Scientist: The target is a DUF2187 domain-containing protein from Listeria: MIEVGDTVEVQDRTGLEASTVEGQHCYVLAVIRGSMYGGYEGLLVEDATHDRFVIPVKQVKLIKRKAEVYR

The starting antibody Fv is: VH: EVQLVQSGAEVKKPGESLKISCKGSGYIFTDDYIGWVRQMPGKGLEWMGVIDPDDSYTRYSPSFQGQVTISADKSISTAYLQWSSLKASDTAMYYCARWLLYLPPKLDEENRPVWGKGTTVTVSS VL: QSVLTQPPSASGTPGQRVTISCSGSSSNIGSSDVYWYQQLPGTAPKLFIYRNNKRPSGVPDRFSGSKSGTSASLAISGLRSEDEADYYCAASDKSLGSFVFGTGTKVTVL

Backbone model:
């Protein structure tokens, strides 16, 4: 499961053409659940330029979990 | 203590190649990105791009895409900025910085963005 | 030039309040957080304000940031001679697809 603090890669930028392109890496700020996604989860993310946007979980892949000394 | 140590000043001629370095210490180098910033003489700051040293993912400013190469060797905690053919317009100060992808609500000394002291590059005939 | 416009200079006497504006657009300040950097003469920039109005540890509370609409402001209260520096706002710009620094403001303490 994708969690806050994970890094994801954009796989599909459909509906987000003004915000991102496929291959970009983003930090997960929040996991968003709600009826507006029809049962899908969304992610509030921030990229390396500090731009923020919401992207459906199905449009990204997990590439790095936040590493912590105490897990 | 978190530090970024940049390589020494360079004096070059147009058409020569150059690779300058930024060595990190005092933190886990692969935990954060390294960013590069140009400052031409008497001018403001320009964001060039970043690298994740862990997997070498890069993001460039469109103004610098194809003009420079950002790379890293995580085995020696070092990031690089590289030109294949320098121009006189590349004359500038180049800073590296610890580039946090996410700035937490409370920044302390351990996670505060740190900048190198800069590398002066002079390109003249 | 930058899409983030700042006055070239600002000045005050010790103890005064100085404000620095940063004028942007909906593609940057209007949709993204604002950052402020201090650059002392001959040194690297330092982050002074992030997420519009937050200070890293060690930055005096006489530095404050704010934003409204597509503009941002840095205020320095109780101006001191060590505050004489260049100050840059910064933000992401969606149209450029880049992080962007402002044009810079030289603060002089008279």
């Amino acid at each position: 499961m994708i969690e806050v603090g994970d890094t994801v890669e954009v796989q599909d930028r459909t509906g987000l053409e003004a915000s991102t392109v496929e291959g970009q890496h983003c930090y997960v700020l929040a996991v968003i659940r709600g009826s507006m996604y029809g049962g899908y989860e969304g992610l509030l993310v921030e990229d390396a330029t500090h731009d923020r946007f919401v992207i459906p979980v199905k449009q990204v892949k997990l590439i790095k979990r936040k590493a912590e000394v105490y897990r | 203590e978190v530090q970024l140590v940049q390589s020494g000043a360079e004096v070059k001629k147009p058409g020569e190649s150059l690779k300058i370095s930024c060595k990190g210490s005092g933190y886990i180098f692969t935990d954060d990105y390294i960013g590069w910033v140009r400052q031409m003489p008497g001018k403001g700051l320009e964001w060039m791009g970043v690298i994740d040293p862990d997997d070498s993912y890069t993001r460039y400013s469109p103004s610098f895409q194809g003009q420079v190469t950002i790379s890293a060797d995580k085995s020696i905690s070092t990031a690089y900025l590289q030109w294949s053919s320098l121009k006189a317009s590349d004359t500038a100060m180049y800073y590296c910085a610890r580039w946090l992808l996410y700035l937490p609500p409370k920044l302390d000394e351990e996670n505060r963005p740190v900048w190198g002291k800069g590398t002066t590059v002079t390109v003249s005939s | 030039q930058s899409v983030l416009t700042q006055p070239p200079s600002a000045s005050g006497t010790p103890g005064q309040r100085v404000t620095i504006s940063c004028s942007g657009s909906s593609s940057n300040i209007g949709s993204s957080d604002v950052y402020w950097y201090q650059q002392l003469p001959g040194t690297a920039p330092k982050l002074f304000i992030y997420r519009n109005n937050k200070r890293p540890s060690g930055v005096p509370d006489r530095f404050s940031g704010s934003k409204s609409g597509t503009s941002a402001s840095l205020a320095i209260s109780g101006l001191r001679s060590e505050d004489e520096a260049d100050y840059y706002c910064a933000a992401s710009d969606k149209s450029l697809g880049s992080f962007v620094f402002g044009t810079g403001t030289k603060v002089t303490v008279l």

Where does it sit?

Colleague: Across target strand residues including Gln24 to Tyr27 and His50 to Arg52, and the loop residues Ala48 and Thr49. Numbering is sequential along each chain, and binder residues are marked heavy or light. All structures and binding effects here are computed, not measured.

Scientist: Imagine light Ser92→Ile + light Ser98→Asn. How would affinity compare?

Colleague: Far lower, by prediction. In CDR-L3, light Ser92 hydrogen-bonds to target Thr49 and its backbone, while light Ser98 only grazes it. Isoleucine lacks the hydroxyl, but with no reliable pose for this variant, the cause is uncertain.

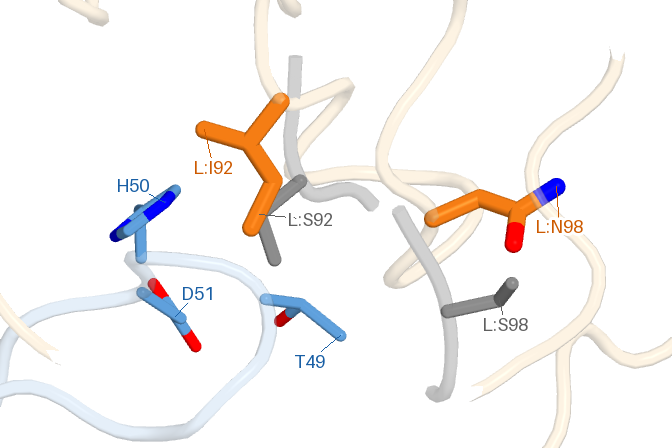
Light Ser92→Ile + light Ser98→Asn by target Thr49, His50 and Asp51, with old side chains gray, new ones orange and target residues blue. These views use one predicted model apiece and draw its polar contacts as dashes; only those that persist from model to model count as bonds in the text.

Scientist: Is heavy Leu100→Glu likely to make it stickier?

Colleague: No, likely less sticky. Both side chains at this CDR-H3 position merely brush target His50, so the contacts don't explain the drop.

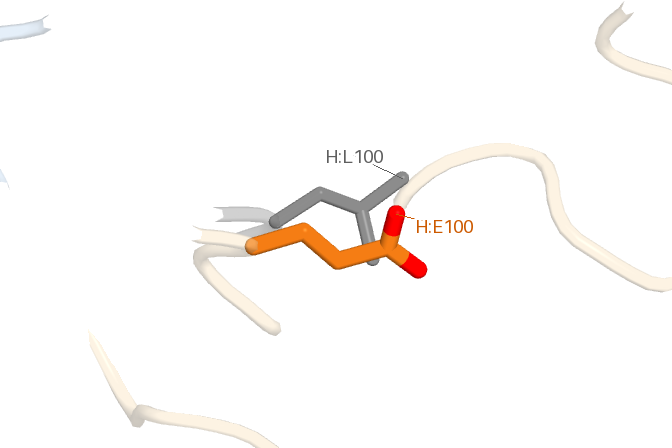
Heavy Leu100→Glu, with no target residue near enough to draw.

Scientist: After heavy Asp54→Glu + light Ser92→Ile, does it attach better?

Colleague: No, it is predicted to attach far less well. Heavy Asp54, in CDR-H2, starts with a salt bridge to target Lys64, but the variant has no trustworthy pose. Both large drops share light Ile92, making it the suspect, though it never appears alone.

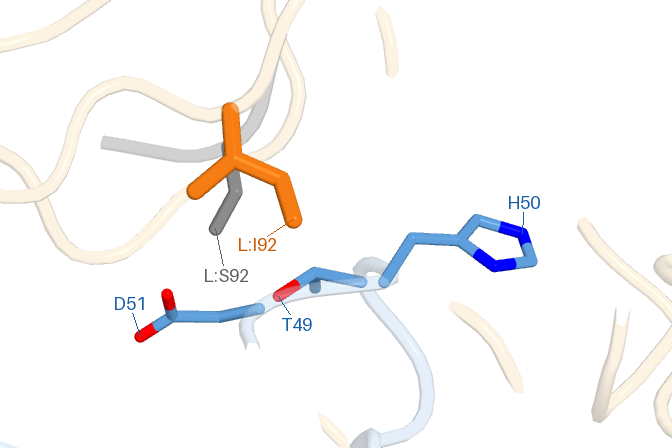
Light Ser92→Ile by target Thr49, His50 and Asp51.

Scientist: Up, down or flat for heavy Leu100→Phe?

Colleague: Flat, in the prediction. Phenylalanine skims target His50 just as leucine does. Its tolerance, unlike glutamate's, suggests the position prefers a hydrophobic side chain.

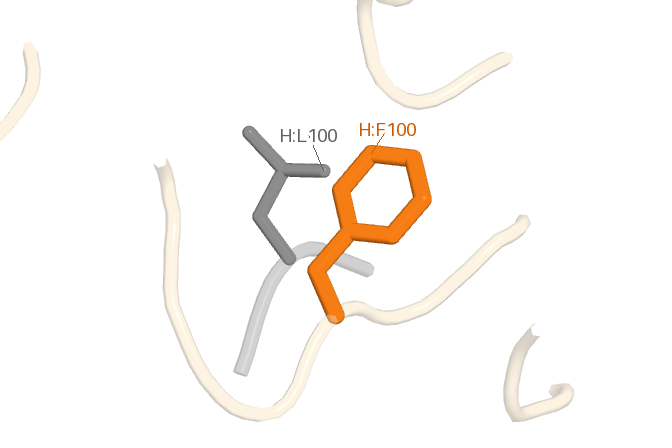
Heavy Leu100→Phe, with no target residue within drawing range.

Scientist: Evaluate heavy Asp52→Gly: better, worse or equivalent?

Colleague: A worse binder, as modelled. This CDR-H2 aspartate lies just within reach of target Lys64; glycine makes no lasting contact. Heavy Tyr33 trades packing on target Ala48 for a hydrogen bond to His25, and heavy Asp54 loses its salt bridge. Glycine may loosen the loop.

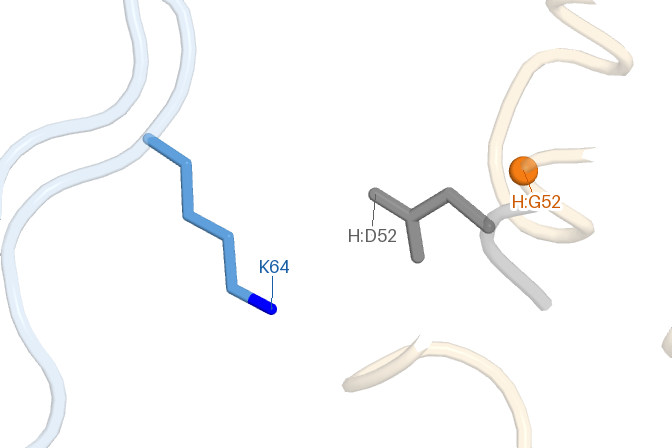
Heavy Asp52→Gly near target Lys64.

Scientist: How would affinity compare with heavy Asp52→Ser + light Ser98→Ala?

Colleague: Predicted affinity is lower. Light Ala98 still grazes target Thr49, but heavy Ser52 has no stable contact, and the heavy Asp54 bridge goes again. Serine is less flexible than glycine, so the missing carboxylate may be the common cause, though the light mutation could contribute.

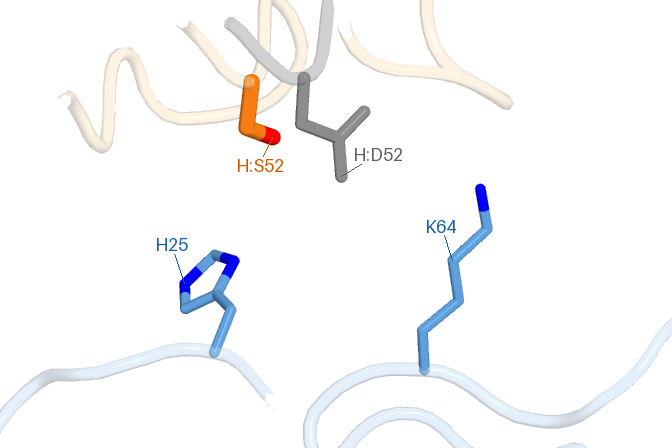
Heavy Asp52→Ser near target His25 and Lys64.

Scientist: Is heavy Tyr57→Ile likely to be stickier?

Colleague: Yes, likely stickier, and it becomes the running best. The CDR-H2 tyrosine rests on target Gln24 and His25, hydrogen-bonding to the His25 backbone. Isoleucine sits against Gly23 and Gln24 instead, while heavy Arg59 gains packing on target Val21 and heavy Leu101 on His25. A smaller, nonpolar side chain may let its neighbours settle closer. The Lys64 bridge disappears here too, so it seems dispensable.

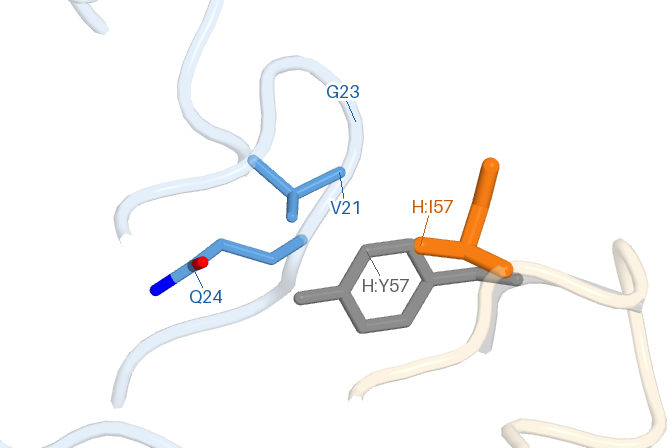
Heavy Tyr57→Ile by target Val21, Gly23 and Gln24, with the old binder overlaid on the new pose.

Scientist: With heavy Ile57 carried forward, does heavy Leu100→Asn attach better?

Colleague: No, it is expected to attach less well. The faint contact with target His50 is unchanged. Both polar replacements fare worse while phenylalanine holds level, so hydrophobic bulk may support the loop itself.

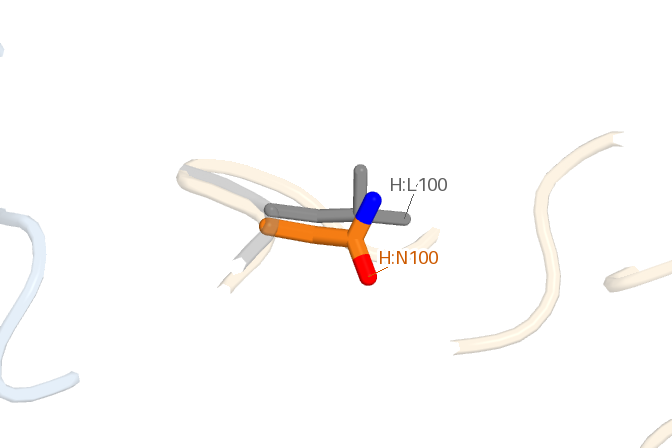
Heavy Leu100→Asn, with no target residue close enough to show.

Scientist: Up, down or flat for heavy Arg59→Gln + light Tyr35→Gly?

Colleague: Sharply down, by prediction. Heavy Arg59, in CDR-H2, forms a salt bridge with target Asp47, hydrogen-bonds to Gln24 and the Ser19 backbone, and lies against Val21 and Thr49. Shorter, neutral glutamine keeps only glancing contacts. In CDR-L1, glycine removes the ring resting on target His50. The pose shifts, and either mutation could be responsible.

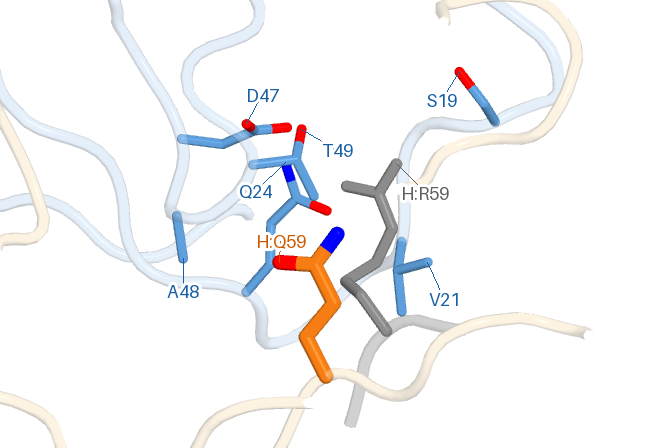
Heavy Arg59→Gln among target Ser19, Val21, Gln24, Asp47, Ala48 and Thr49.

Scientist: Evaluate light Asp33→Ser.

Colleague: A worse binder in the prediction. This CDR-L1 aspartate forms a salt bridge with target Arg52, which serine hardly reaches. Losing that attraction apparently outweighs removing a negative charge near target Glu46.

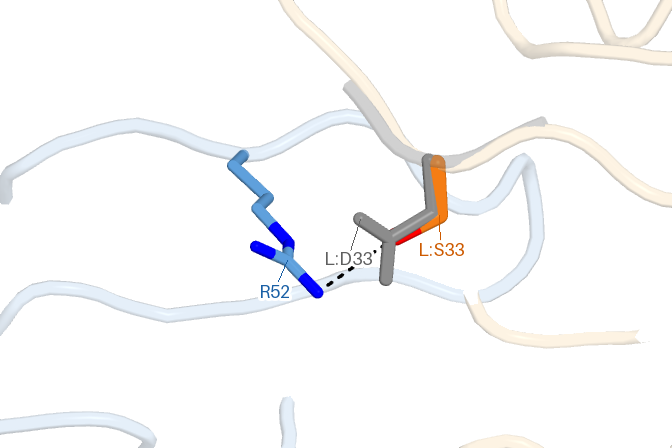
Light Asp33→Ser beside target Arg52.

Scientist: Imagine the running best with only light Ser31→Ile. How would affinity compare?

Colleague: Far lower, as computed. The CDR-L1 serine only brushes target Arg52, and isoleucine makes no steady contact. Light Lys94 loses a salt bridge to target Glu17, and heavy Arg59 leaves Val21. These changes hardly explain so large a drop; a branched hydrophobic residue may disturb the loop.

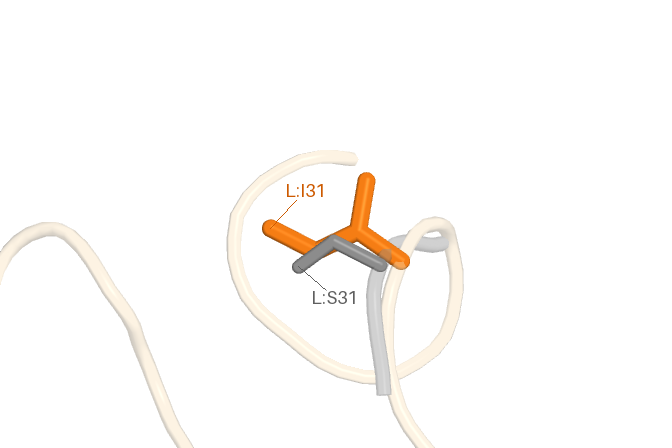
Light Ser31→Ile, with no target residue near enough to draw.

Scientist: Is heavy Glu110→Ala + light Asp33→Glu likely to be stickier?

Colleague: No, likely less sticky. Heavy position 110, in CDR-H3, has no lasting target contact either way. Light Glu33 keeps the bridge to target Arg52 and packs against it, but heavy Ile57 leaves Gly23 and light Lys94 loses Glu17. The longer acid may nudge the fit, though the alanine could also matter.

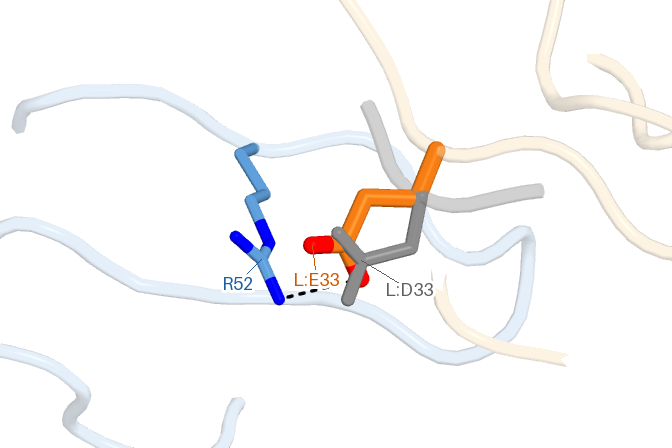
Light Asp33→Glu beside target Arg52.

Scientist: After light Asp33→Tyr, does it attach better?

Colleague: No, less well, the prediction says. Tyrosine only skims target Glu46 and Arg52, and the salt bridge is gone. Neither a small nor a large neutral residue seems to replace the aspartate.

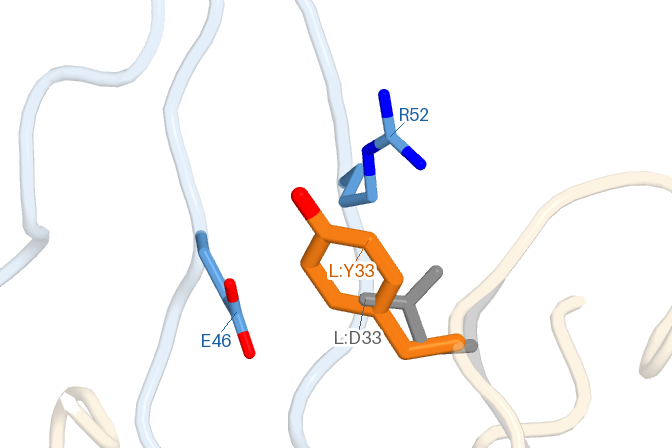
Light Asp33→Tyr near target Glu46 and Arg52.

Scientist: Up, down or flat for heavy Ile57→Arg + light Tyr35→Thr?

Colleague: Predicted down. Heavy Arg57 gains a salt bridge to target Glu9 and lies against Gly23 and His25. But light Thr35 loses the tyrosine's contact with target His50, and light Ser92 loses its His50 packing and its bond to the Asp51 backbone. Both variants lacking light Tyr35 show these losses, suggesting the ring steadies this patch, although neither isolates it.

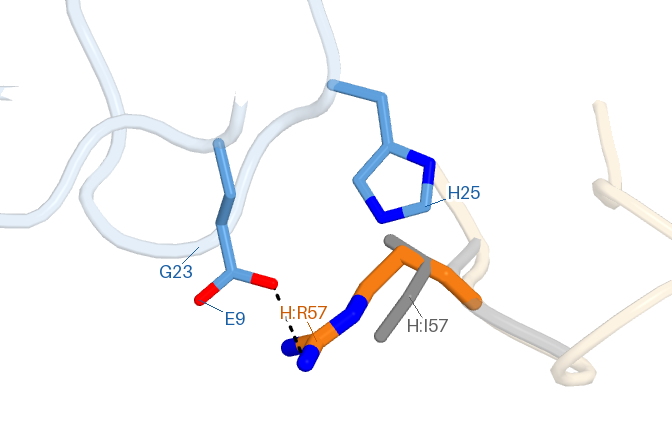
Heavy Ile57→Arg by target Glu9, Gly23 and His25, with the old binder overlaid on the new pose.

Scientist: Evaluate light Ser32→Asn + light Lys54→Gln.

Colleague: A better binder, as modelled, so both are kept. In CDR-L1, light Ser32 only grazes target His50, whereas asparagine packs against Asp51 and hydrogen-bonds to it and to the Arg52 backbone. Its longer reach and amide suit this polar edge. Heavy Trp47 leaves target Thr49, and light Ser92 loses its Asp51 backbone bond. Light position 54, in CDR-L2, has no steady contact before or after, so asparagine is the plausible source, but the pair isn't separated.

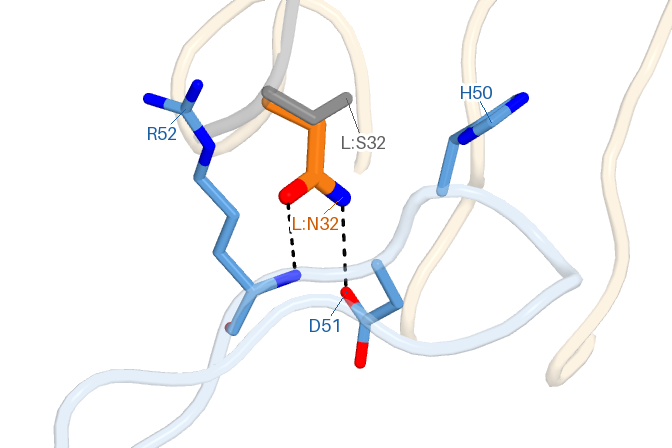
Light Ser32→Asn by target His50, Asp51 and Arg52.

Scientist: Which design is best overall?

Colleague: The one carrying heavy Tyr57→Ile + light Ser32→Asn + light Lys54→Gln, with a confidently modelled interface and better predicted binding than the start: VH: EVQLVQSGAEVKKPGESLKISCKGSGYIFTDDYIGWVRQMPGKGLEWMGVIDPDDSITRYSPSFQGQVTISADKSISTAYLQWSSLKASDTAMYYCARWLLYLPPKLDEENRPVWGKGTTVTVSS VL: QSVLTQPPSASGTPGQRVTISCSGSSSNIGSNDVYWYQQLPGTAPKLFIYRNNQRPSGVPDRFSGSKSGTSASLAISGLRSEDEADYYCAASDKSLGSFVFGTGTKVTVL

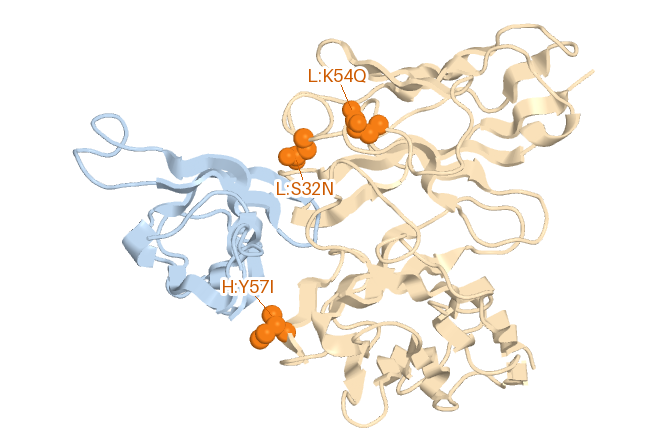
The final complex, with the target pale blue, the binder pale orange and side chains that differ from the start as orange spheres.

Scientist: What does this target want from a binder?

Colleague: The predictions favor a close fit around target Asp47 to Arg52. Charges meet their opposites: heavy Arg59 at Asp47, light Lys94 at Asp51 and light Asp33 at Arg52. Light Ser92 offers Thr49 a small hydroxyl, and light Asn32 offers Asp51 an amide. Aromatic heavy Trp99, light Tyr35 and light Phe99 surround His50. Along the target strand from Gly23 to Leu29, the predictions favor isoleucine at heavy 57, with packing from heavy Leu101 and Tyr102.

They disfavor polar residues at heavy 100, removing the aspartate at heavy 52 or light 33, and isoleucine at light 31 and probably light 92. Even positions that scarcely touch the target can matter, and a new salt bridge doesn't guarantee better predicted binding.